Interviewer: What is the target?

Designer: An exosome protein from Acidianus, possibly just one domain of it. Its site is mostly strands, with nonpolar side chains bordered by charged ones.

Interviewer: The target sequence is: MKVSSISILVFCYETEDYDKIINAINLFFKDFMDYITVSKNSVDGHYGDKIVLIKYEIKGKIAEKLFSYILSNLDRADLLYFISTIDDRLEKSKIHMRIDKQKFLSEQKLSLRDSDDIIKIIISSVGGTKIVKKELNDLVNRNLHT

The starting design, a 63-residue minibinder, is: MKTLEEKTEIVYEALKERGVSFDFGSGSPEENRKETKRQLEKLIEVLGDEEDLAEFLIDNFSN

In silico complex, binder last:
């Protein structure tokens, strides 16, 4: 599957430890950090609380390796859930994954979560939606057999 | 190519359609709308893609 870029998005709320979030992400993705651009800005939230948006972005051929790394770190139940809901995860040529933020911060574990307060991973692929869906199905199935 | 203002409007309307709003305690709805758009511009500069930003905000702020 051809991947052009990956973006990892997370909010840091006013009550949260920014360094804890950054350190957790940097540790989990340590082998890729030389290829990642980190950016951030802060805004007021729904109730006036200050919130920081953090983006990790990777482009080029290394992004394909990062996507393989992400898939290899999801357990079998999550991989099966992801593929069974694939139509809800694909928009155009982009794959959207929602990761349990608090579980990631506490356990260094990727777990899928379909509610609020998530880490969002957006994988930008090359090709039409039908081709991306087929190739994603093939890739996920290979990961299920390991 | 869309301008920053056009991208901001797209995000603002997507949030409004989904019932996601920001309240800055301003004296009027117009002043609050202007401040909301100003804040959204800051996020668009980080993310770059207005549809991705709108979905991320909806993911985090919808009930």
């Amino acid at each position: 599957m051809k991947v052009s870029s990956i973006s990892i998005l997370v909010f840091c709320y006013e009550t949260e430890d920014y360094d804890k979030i950054i350190n957790a992400i940097n540790l989990f993705f340590k082998d890729f950090m030389d290829y990642i651009t980190v950016s951030k800005n802060s805004v007021d939230g729904h109730y006036g609380d200050k919130i920081v948006l953090i983006k990790y972005e990777i482009k080029g051929k290394i992004a394909e390796k990062l996507f393989s790394y992400i898939l290899s770190n999801l357990d079998r139940a999550d991989l099966l859930y992801f593929i069974s809901t694939i139509d809800d995860r694909l928009e155009k040529s982009k794959i959207h994954m929602r990761i349990d933020k608090q579980k990631f911060l506490s356990e260094q574990k990727l777990s899928l979560r379909d509610s609020d307060d998530i880490i969002k991973i957006i994988i930008s692929s090359v090709g039409g939606t039908k081709i991306v869906k087929k190739e994603l199905n093939d890739l996920v199935n290979r990961n299920l057999h390991t | 190519m869309k301008t920053l203002e056009e991208k901001t409007e797209i995000v603002y309307e997507a949030l409004k359609e989904r019932g996601v709003s920001f309240d800055f305690g301003s004296g009027s709805p117009e002043e609050n709308r202007k401040e909301t758009k100003r804040q959204l511009e800051k996020l668009i500069e980080v993310l770059g893609d207005e549809e991705d930003l709108a979905e991320f905000l909806i993911d985090n702020f919808s009930n």

How do they meet?

Designer: The binder's second helix lies along target residues Lys40 to Asp44. Its third helix covers the target's Leu9, Phe11 and Leu53, and offers acidic side chains to Lys92, Lys94, Arg98 and Lys120. Every structure and binding change here is computed, not observed. Each step makes a swap in the best binder so far, the parent.

Interviewer: Any binding benefit from D59M, in the third helix?

Designer: No benefit and no harm are predicted. Asp59 forms salt bridges with the target's Arg98 and Lys120 and touches Ile118. Methionine only packs against Arg98, but the binder's Glu55 picks up a bridge to that arginine, which may compensate. The parent stays.

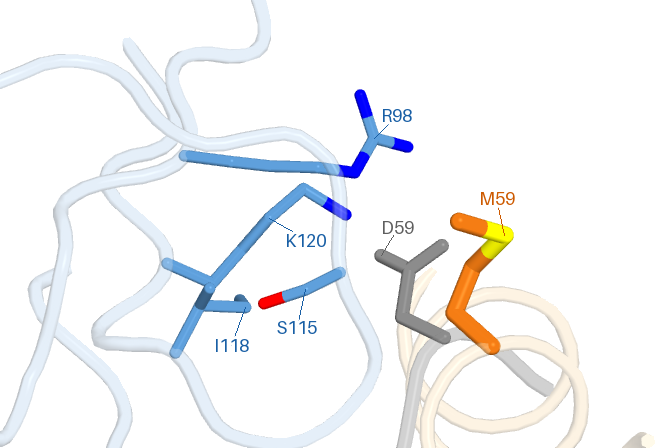
D59M near target Arg98, Ile118 and Lys120, with the old side chain gray, the new one orange and target residues blue. Here and below, any dashes link polar atoms that lie close in one sampled model; the text goes by what most predictions agree on, which may be fewer bonds.

Interviewer: Assuming the L53E variant were built, would it beat the parent at binding?

Designer: Probably not; it's predicted to fall short. The binder's Leu53, in the third helix, only grazes the target's own Leu53. Glutamate leaves the binding pose uncertain, perhaps because charge suits these nonpolar surroundings poorly.

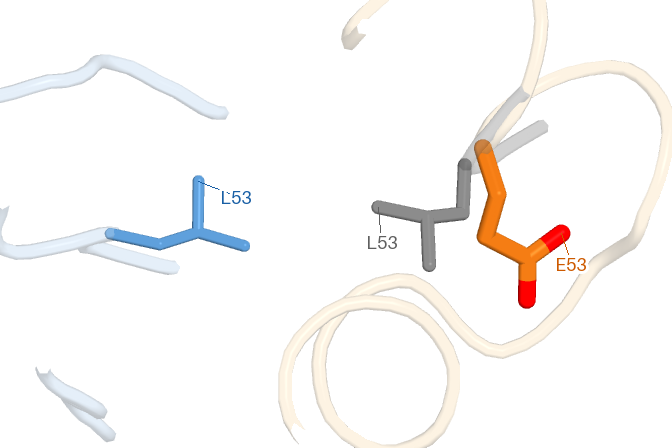
L53E on the binder, beside the target's Leu53.

Interviewer: Does D59R reduce affinity for the target?

Designer: Yes, predicted affinity drops, and no reliable pose emerges. The swap puts a positive charge where aspartate pairs with the target's Arg98 and Lys120, so repulsion is a plausible cause.

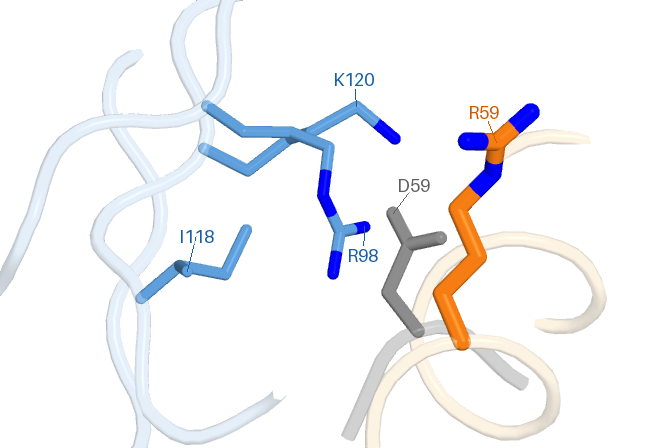
D59R with target Arg98, Ile118 and Lys120.

Interviewer: Any benefit from K42R, in the second helix?

Designer: Neither benefit nor harm is expected. Lys42 rests against the target's Asn41 and Val43 and hydrogen-bonds to the backbone of Ser42. Arginine keeps that bond and adds others to Asn41 and Ser42, but gives up the packing. It looks like an even trade, so lysine stays.

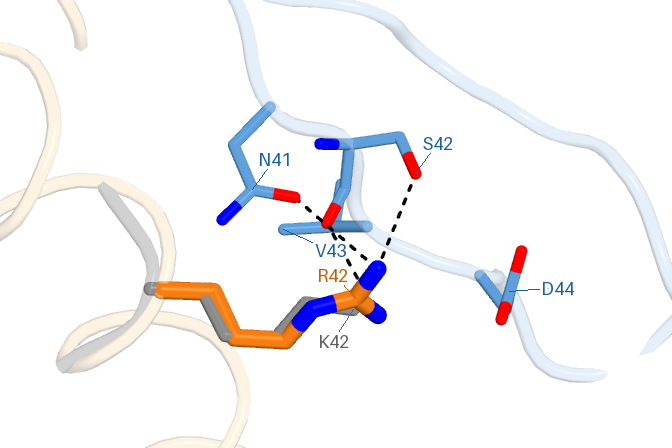
K42R alongside target Asn41, Ser42 and Val43.

Interviewer: Would an F56W variant bind better than the parent?

Designer: Probably not; it's modelled as weaker. Phe56, in the third helix, nestles among the target's Leu9, Val10, Phe11, Leu53 and Lys120. With tryptophan the binder has no dependable placement, suggesting that the larger ring doesn't fit there.

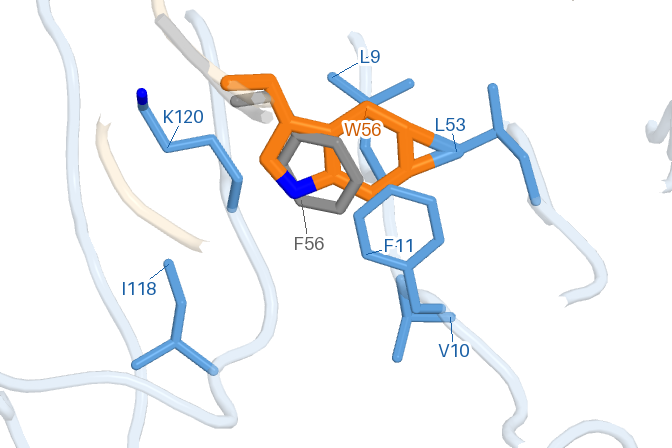
F56W among target Leu9, Val10, Phe11, Leu53 and Lys120.

Interviewer: Does Q39T reduce affinity?

Designer: Yes, the prediction is that it does. From the second helix, Gln39 lies against the target's Val43 and hydrogen-bonds to the backbone of Asp44. Threonine gives no clear pose. It is polar too, but probably too short to make that bond.

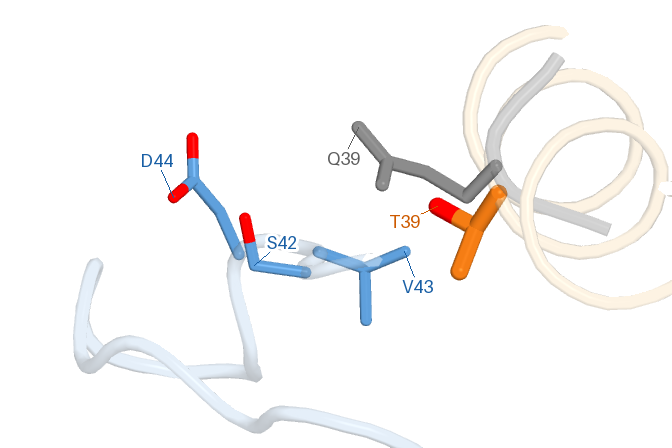
Q39T near target Val43 and Asp44.

Interviewer: Any benefit from D59A?

Designer: None; it's a predicted liability, and the docking becomes uncertain. Alanine cannot bridge to the target's Arg98 and Lys120. Since methionine is tolerated, I infer that the position needs either a negative charge or a long neutral side chain to pack with.

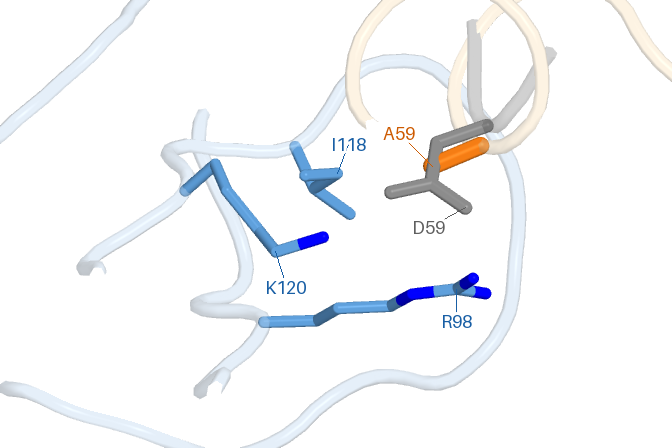
D59A with target Arg98, Ile118 and Lys120.

Interviewer: If L47R were built, would it outdo the parent?

Designer: Probably not; it's predicted to fall far short. Leu47, in the loop between the second and third helices, touches the target's Leu9. Arginine yields no trustworthy pose. The target's Lys55 is nearby, so like charges may be repelling.

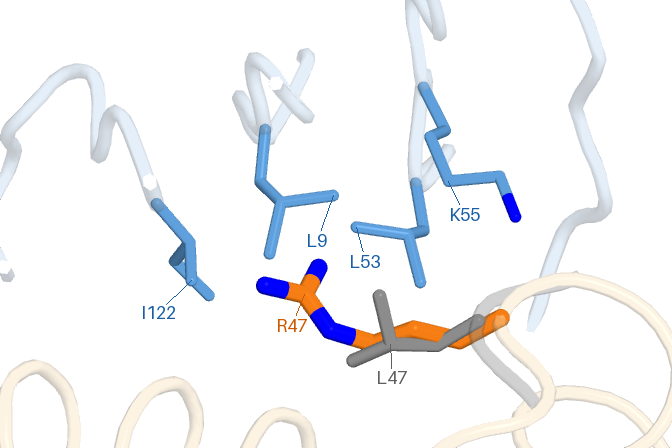
L47R laid onto the parent's pose, near target Leu9, Leu53 and Lys55.

Interviewer: Does L53F reduce affinity?

Designer: Yes, computed affinity falls, with the pose left in doubt. Phenylalanine is nonpolar like leucine, so that alone isn't enough here. Leucine's faint contact with the target's Leu53 doesn't explain the loss.

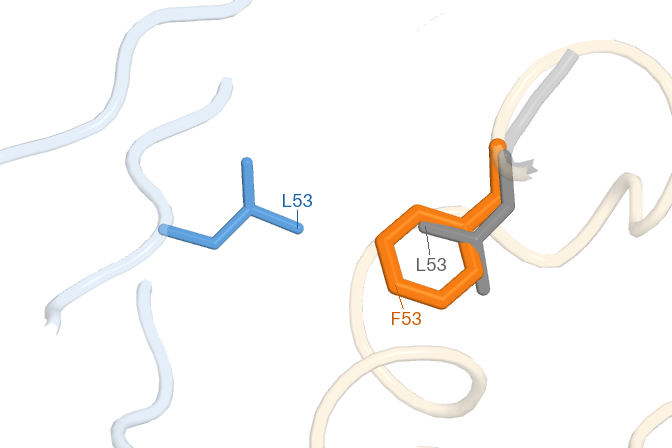
L53F on the binder, beside the target's Leu53.

Interviewer: Any benefit from D52N, in the third helix?

Designer: None; it's expected to hurt. Asp52 packs against the target's Lys94 and Ile122 and forms a salt bridge with that lysine. Asparagine has nearly the same shape but finds no settled pose, which points to the charge as important.

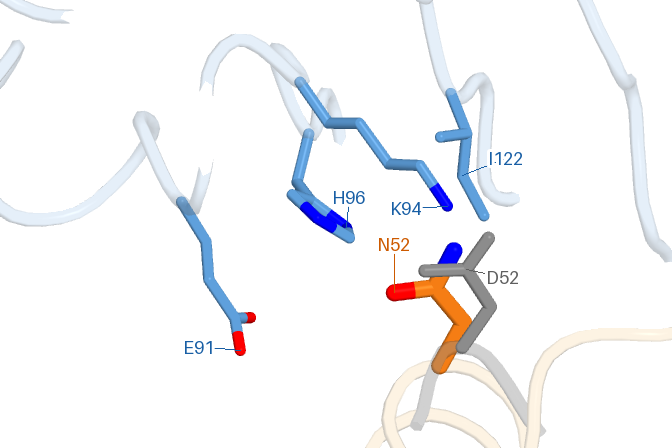
D52N near target Lys94 and Ile122.

Interviewer: Would an L57E variant beat the parent?

Designer: Probably not; predicted binding is far weaker. Leu57, in the third helix, leans on the target's Phe11, and glutamate leaves no convincing arrangement. Stripping water from a charged group to set it against that ring is likely costly.

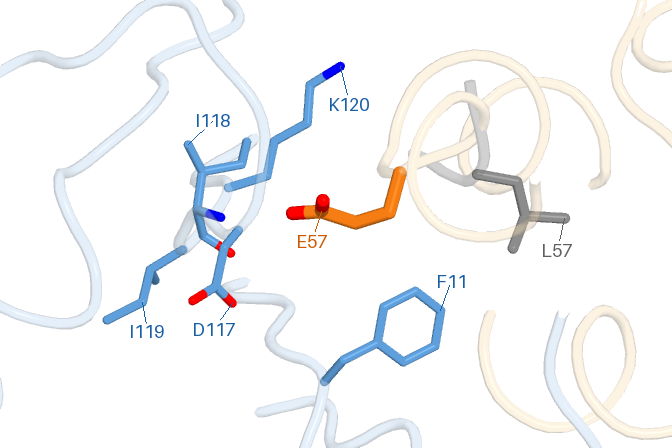
L57E laid onto the parent's pose, near target Phe11, Ile118 and Lys120.

Interviewer: Does N60W reduce affinity?

Designer: Yes, in the predictions it does. Asn60, late in the third helix, also touches the target's Phe11. Tryptophan could in principle pack against a ring, but the complex becomes ill-defined. It may simply be too bulky.

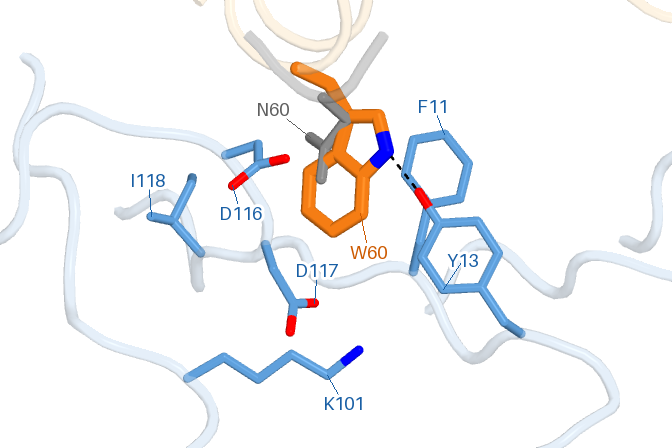
N60W near target Phe11, Asp117 and Ile118.

Interviewer: Any benefit from L53Q?

Designer: None; it's another predicted liability with an unresolved pose. Acidic, aromatic and neutral polar replacements all lose ground, though leucine hardly meets the target. Its shape may support the binder's own helix packing, but that is an inference.

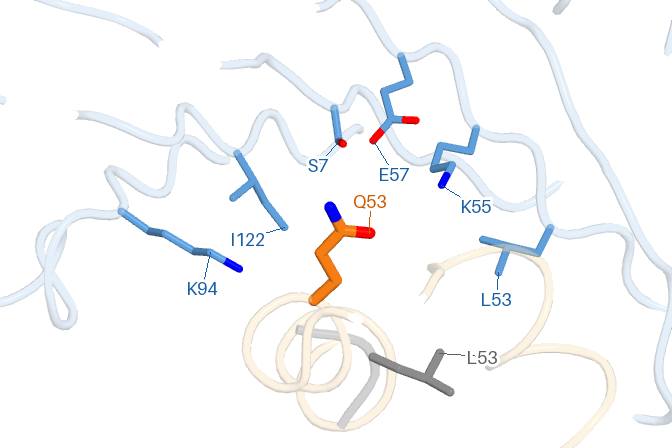
L53Q laid onto the parent's pose, near target Leu53, Lys55 and Ile122.

Interviewer: Assuming D52G were built, would it bind better than the parent?

Designer: Probably not; it's computed to be weaker, with no firm placement. Like asparagine, glycine lacks the charge to pair with the target's Lys94. It also has no side chain to offer Ile122 and tends to loosen helices.

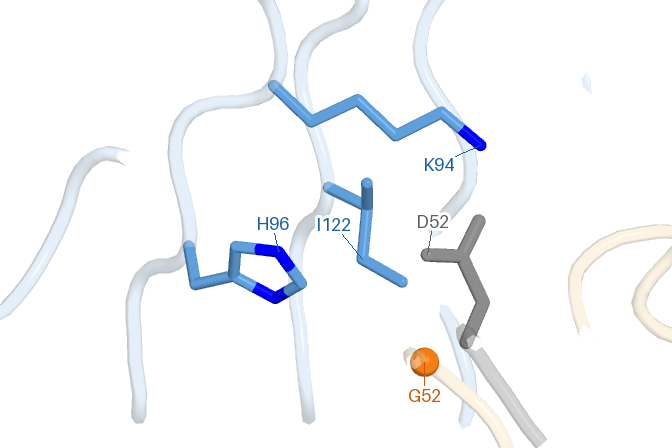
D52G with target Lys94, His96 and Ile122.

Interviewer: Does E55K, in the third helix, reduce affinity?

Designer: No, predicted affinity stays about as it is. Glu55 bridges to the target's Lys120 but sits near the like-charged Glu91. Lysine bridges to Glu91 instead and packs against it and His96. With both charges on offer, either seems acceptable. The parent is unchanged.

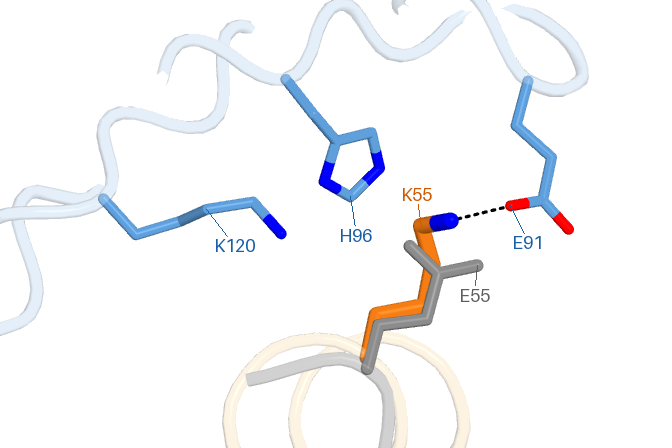
E55K among target Glu91, His96 and Lys120.

Interviewer: Any benefit from L57I?

Designer: Yes, a large predicted benefit, and this becomes the parent. Isoleucine packs against the target's Phe11 just as leucine does. The new contacts are elsewhere: the binder's Phe24 reaches target Val43 and Gly45, and its Asn60 hydrogen-bonds to the backbone of Ile118. Unlike glutamate, isoleucine keeps the spot nonpolar, and its branching may seat the binder better, though the local contact doesn't explain so large a gain.

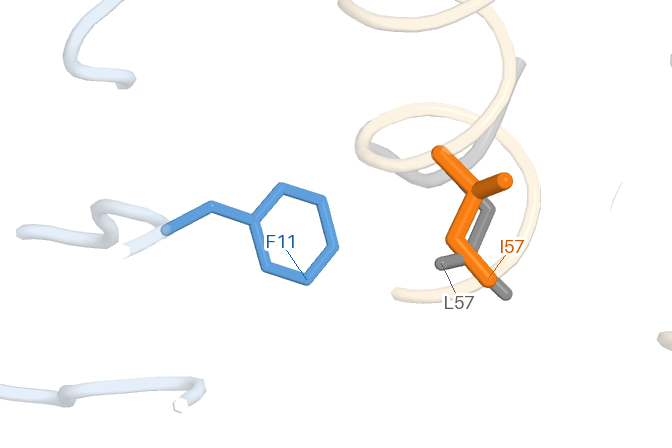
L57I beside target Phe11.

Interviewer: Would E55D on that parent bind better?

Designer: Probably not; they're predicted to be about even. In this parent Glu55 only brushes the target's Arg98 and Lys120. Aspartate sits near the like-charged Glu91, and the binder's Phe24 loses touch with target Gly45. As with lysine, the position seems forgiving. Glutamate stays.

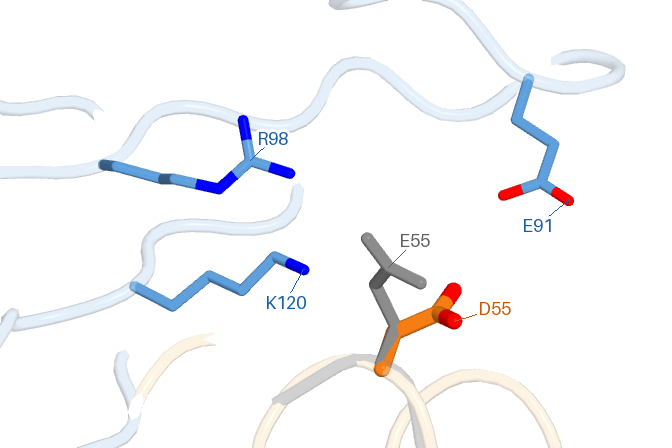
E55D near target Glu91, Arg98 and Lys120.

Interviewer: Does L47E reduce affinity?

Designer: No, it raises predicted affinity, and the swap is kept. Glutamate preserves leucine's packing against the target's Leu9 and adds a salt bridge to Lys55. The binder's Glu45 gains a hydrogen bond to target Asn41. Its Val46 now packs against Lys55, while losing a backbone hydrogen bond to that lysine and contact with Ser39. Given how badly arginine fares here, charge pairing with Lys55 is the likely explanation.

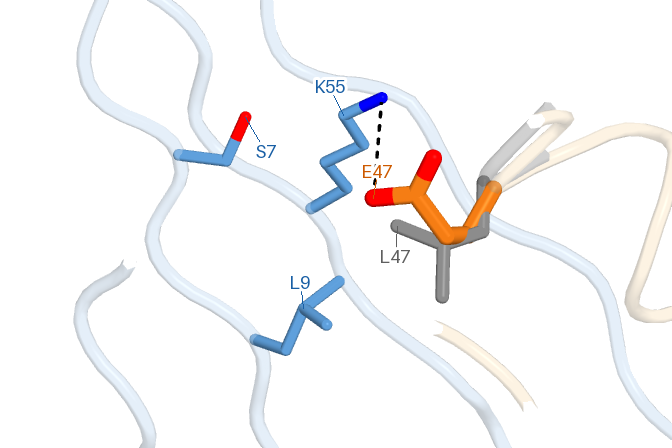
L47E with target Ser7, Leu9 and Lys55.

Interviewer: Which design comes out best?

Designer: The one carrying L57I and L47E. It is predicted to bind far better than the start, with a confidently modelled interface.

Its sequence is: MKTLEEKTEIVYEALKERGVSFDFGSGSPEENRKETKRQLEKLIEVEGDEEDLAEFIIDNFSN

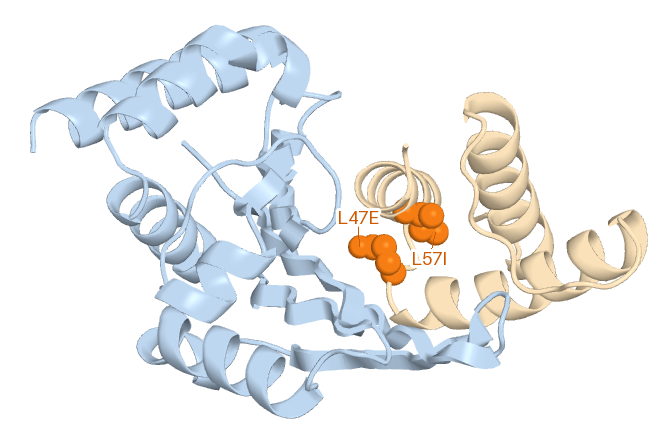
The final complex, with the target pale blue, the binder pale orange and side chains that differ from the start as orange spheres.

Interviewer: What does this target want from a binder?

Designer: The predictions favor a nonpolar center with carefully matched shapes. The binder's Phe56 covers the target's Leu9, Phe11 and Leu53, while its Leu43, Val46 and Phe61, which no step varies, extend the packing. Isoleucine is preferred at binder position 57, although its direct contact with Phe11 isn't evident in the final complex, and leucine at 53.

Around that center, they favor acids facing the target's basic residues: Glu47 with Lys55, Asp52 with Lys94, and Asp59 with Arg98 and Lys120, though methionine serves about equally at 59. The binder's Gln39, Lys42 and Asn60 supply hydrogen bonds to the target's backbone. Position 42 also accepts arginine, and 55 takes either charge.

On the binder, the predictions argue against arginine at 47 or 59, glutamate at 53 or 57, larger rings at 53, 56 or 60, short side chains like threonine at 39 or alanine at 59, and removing the charge at 52.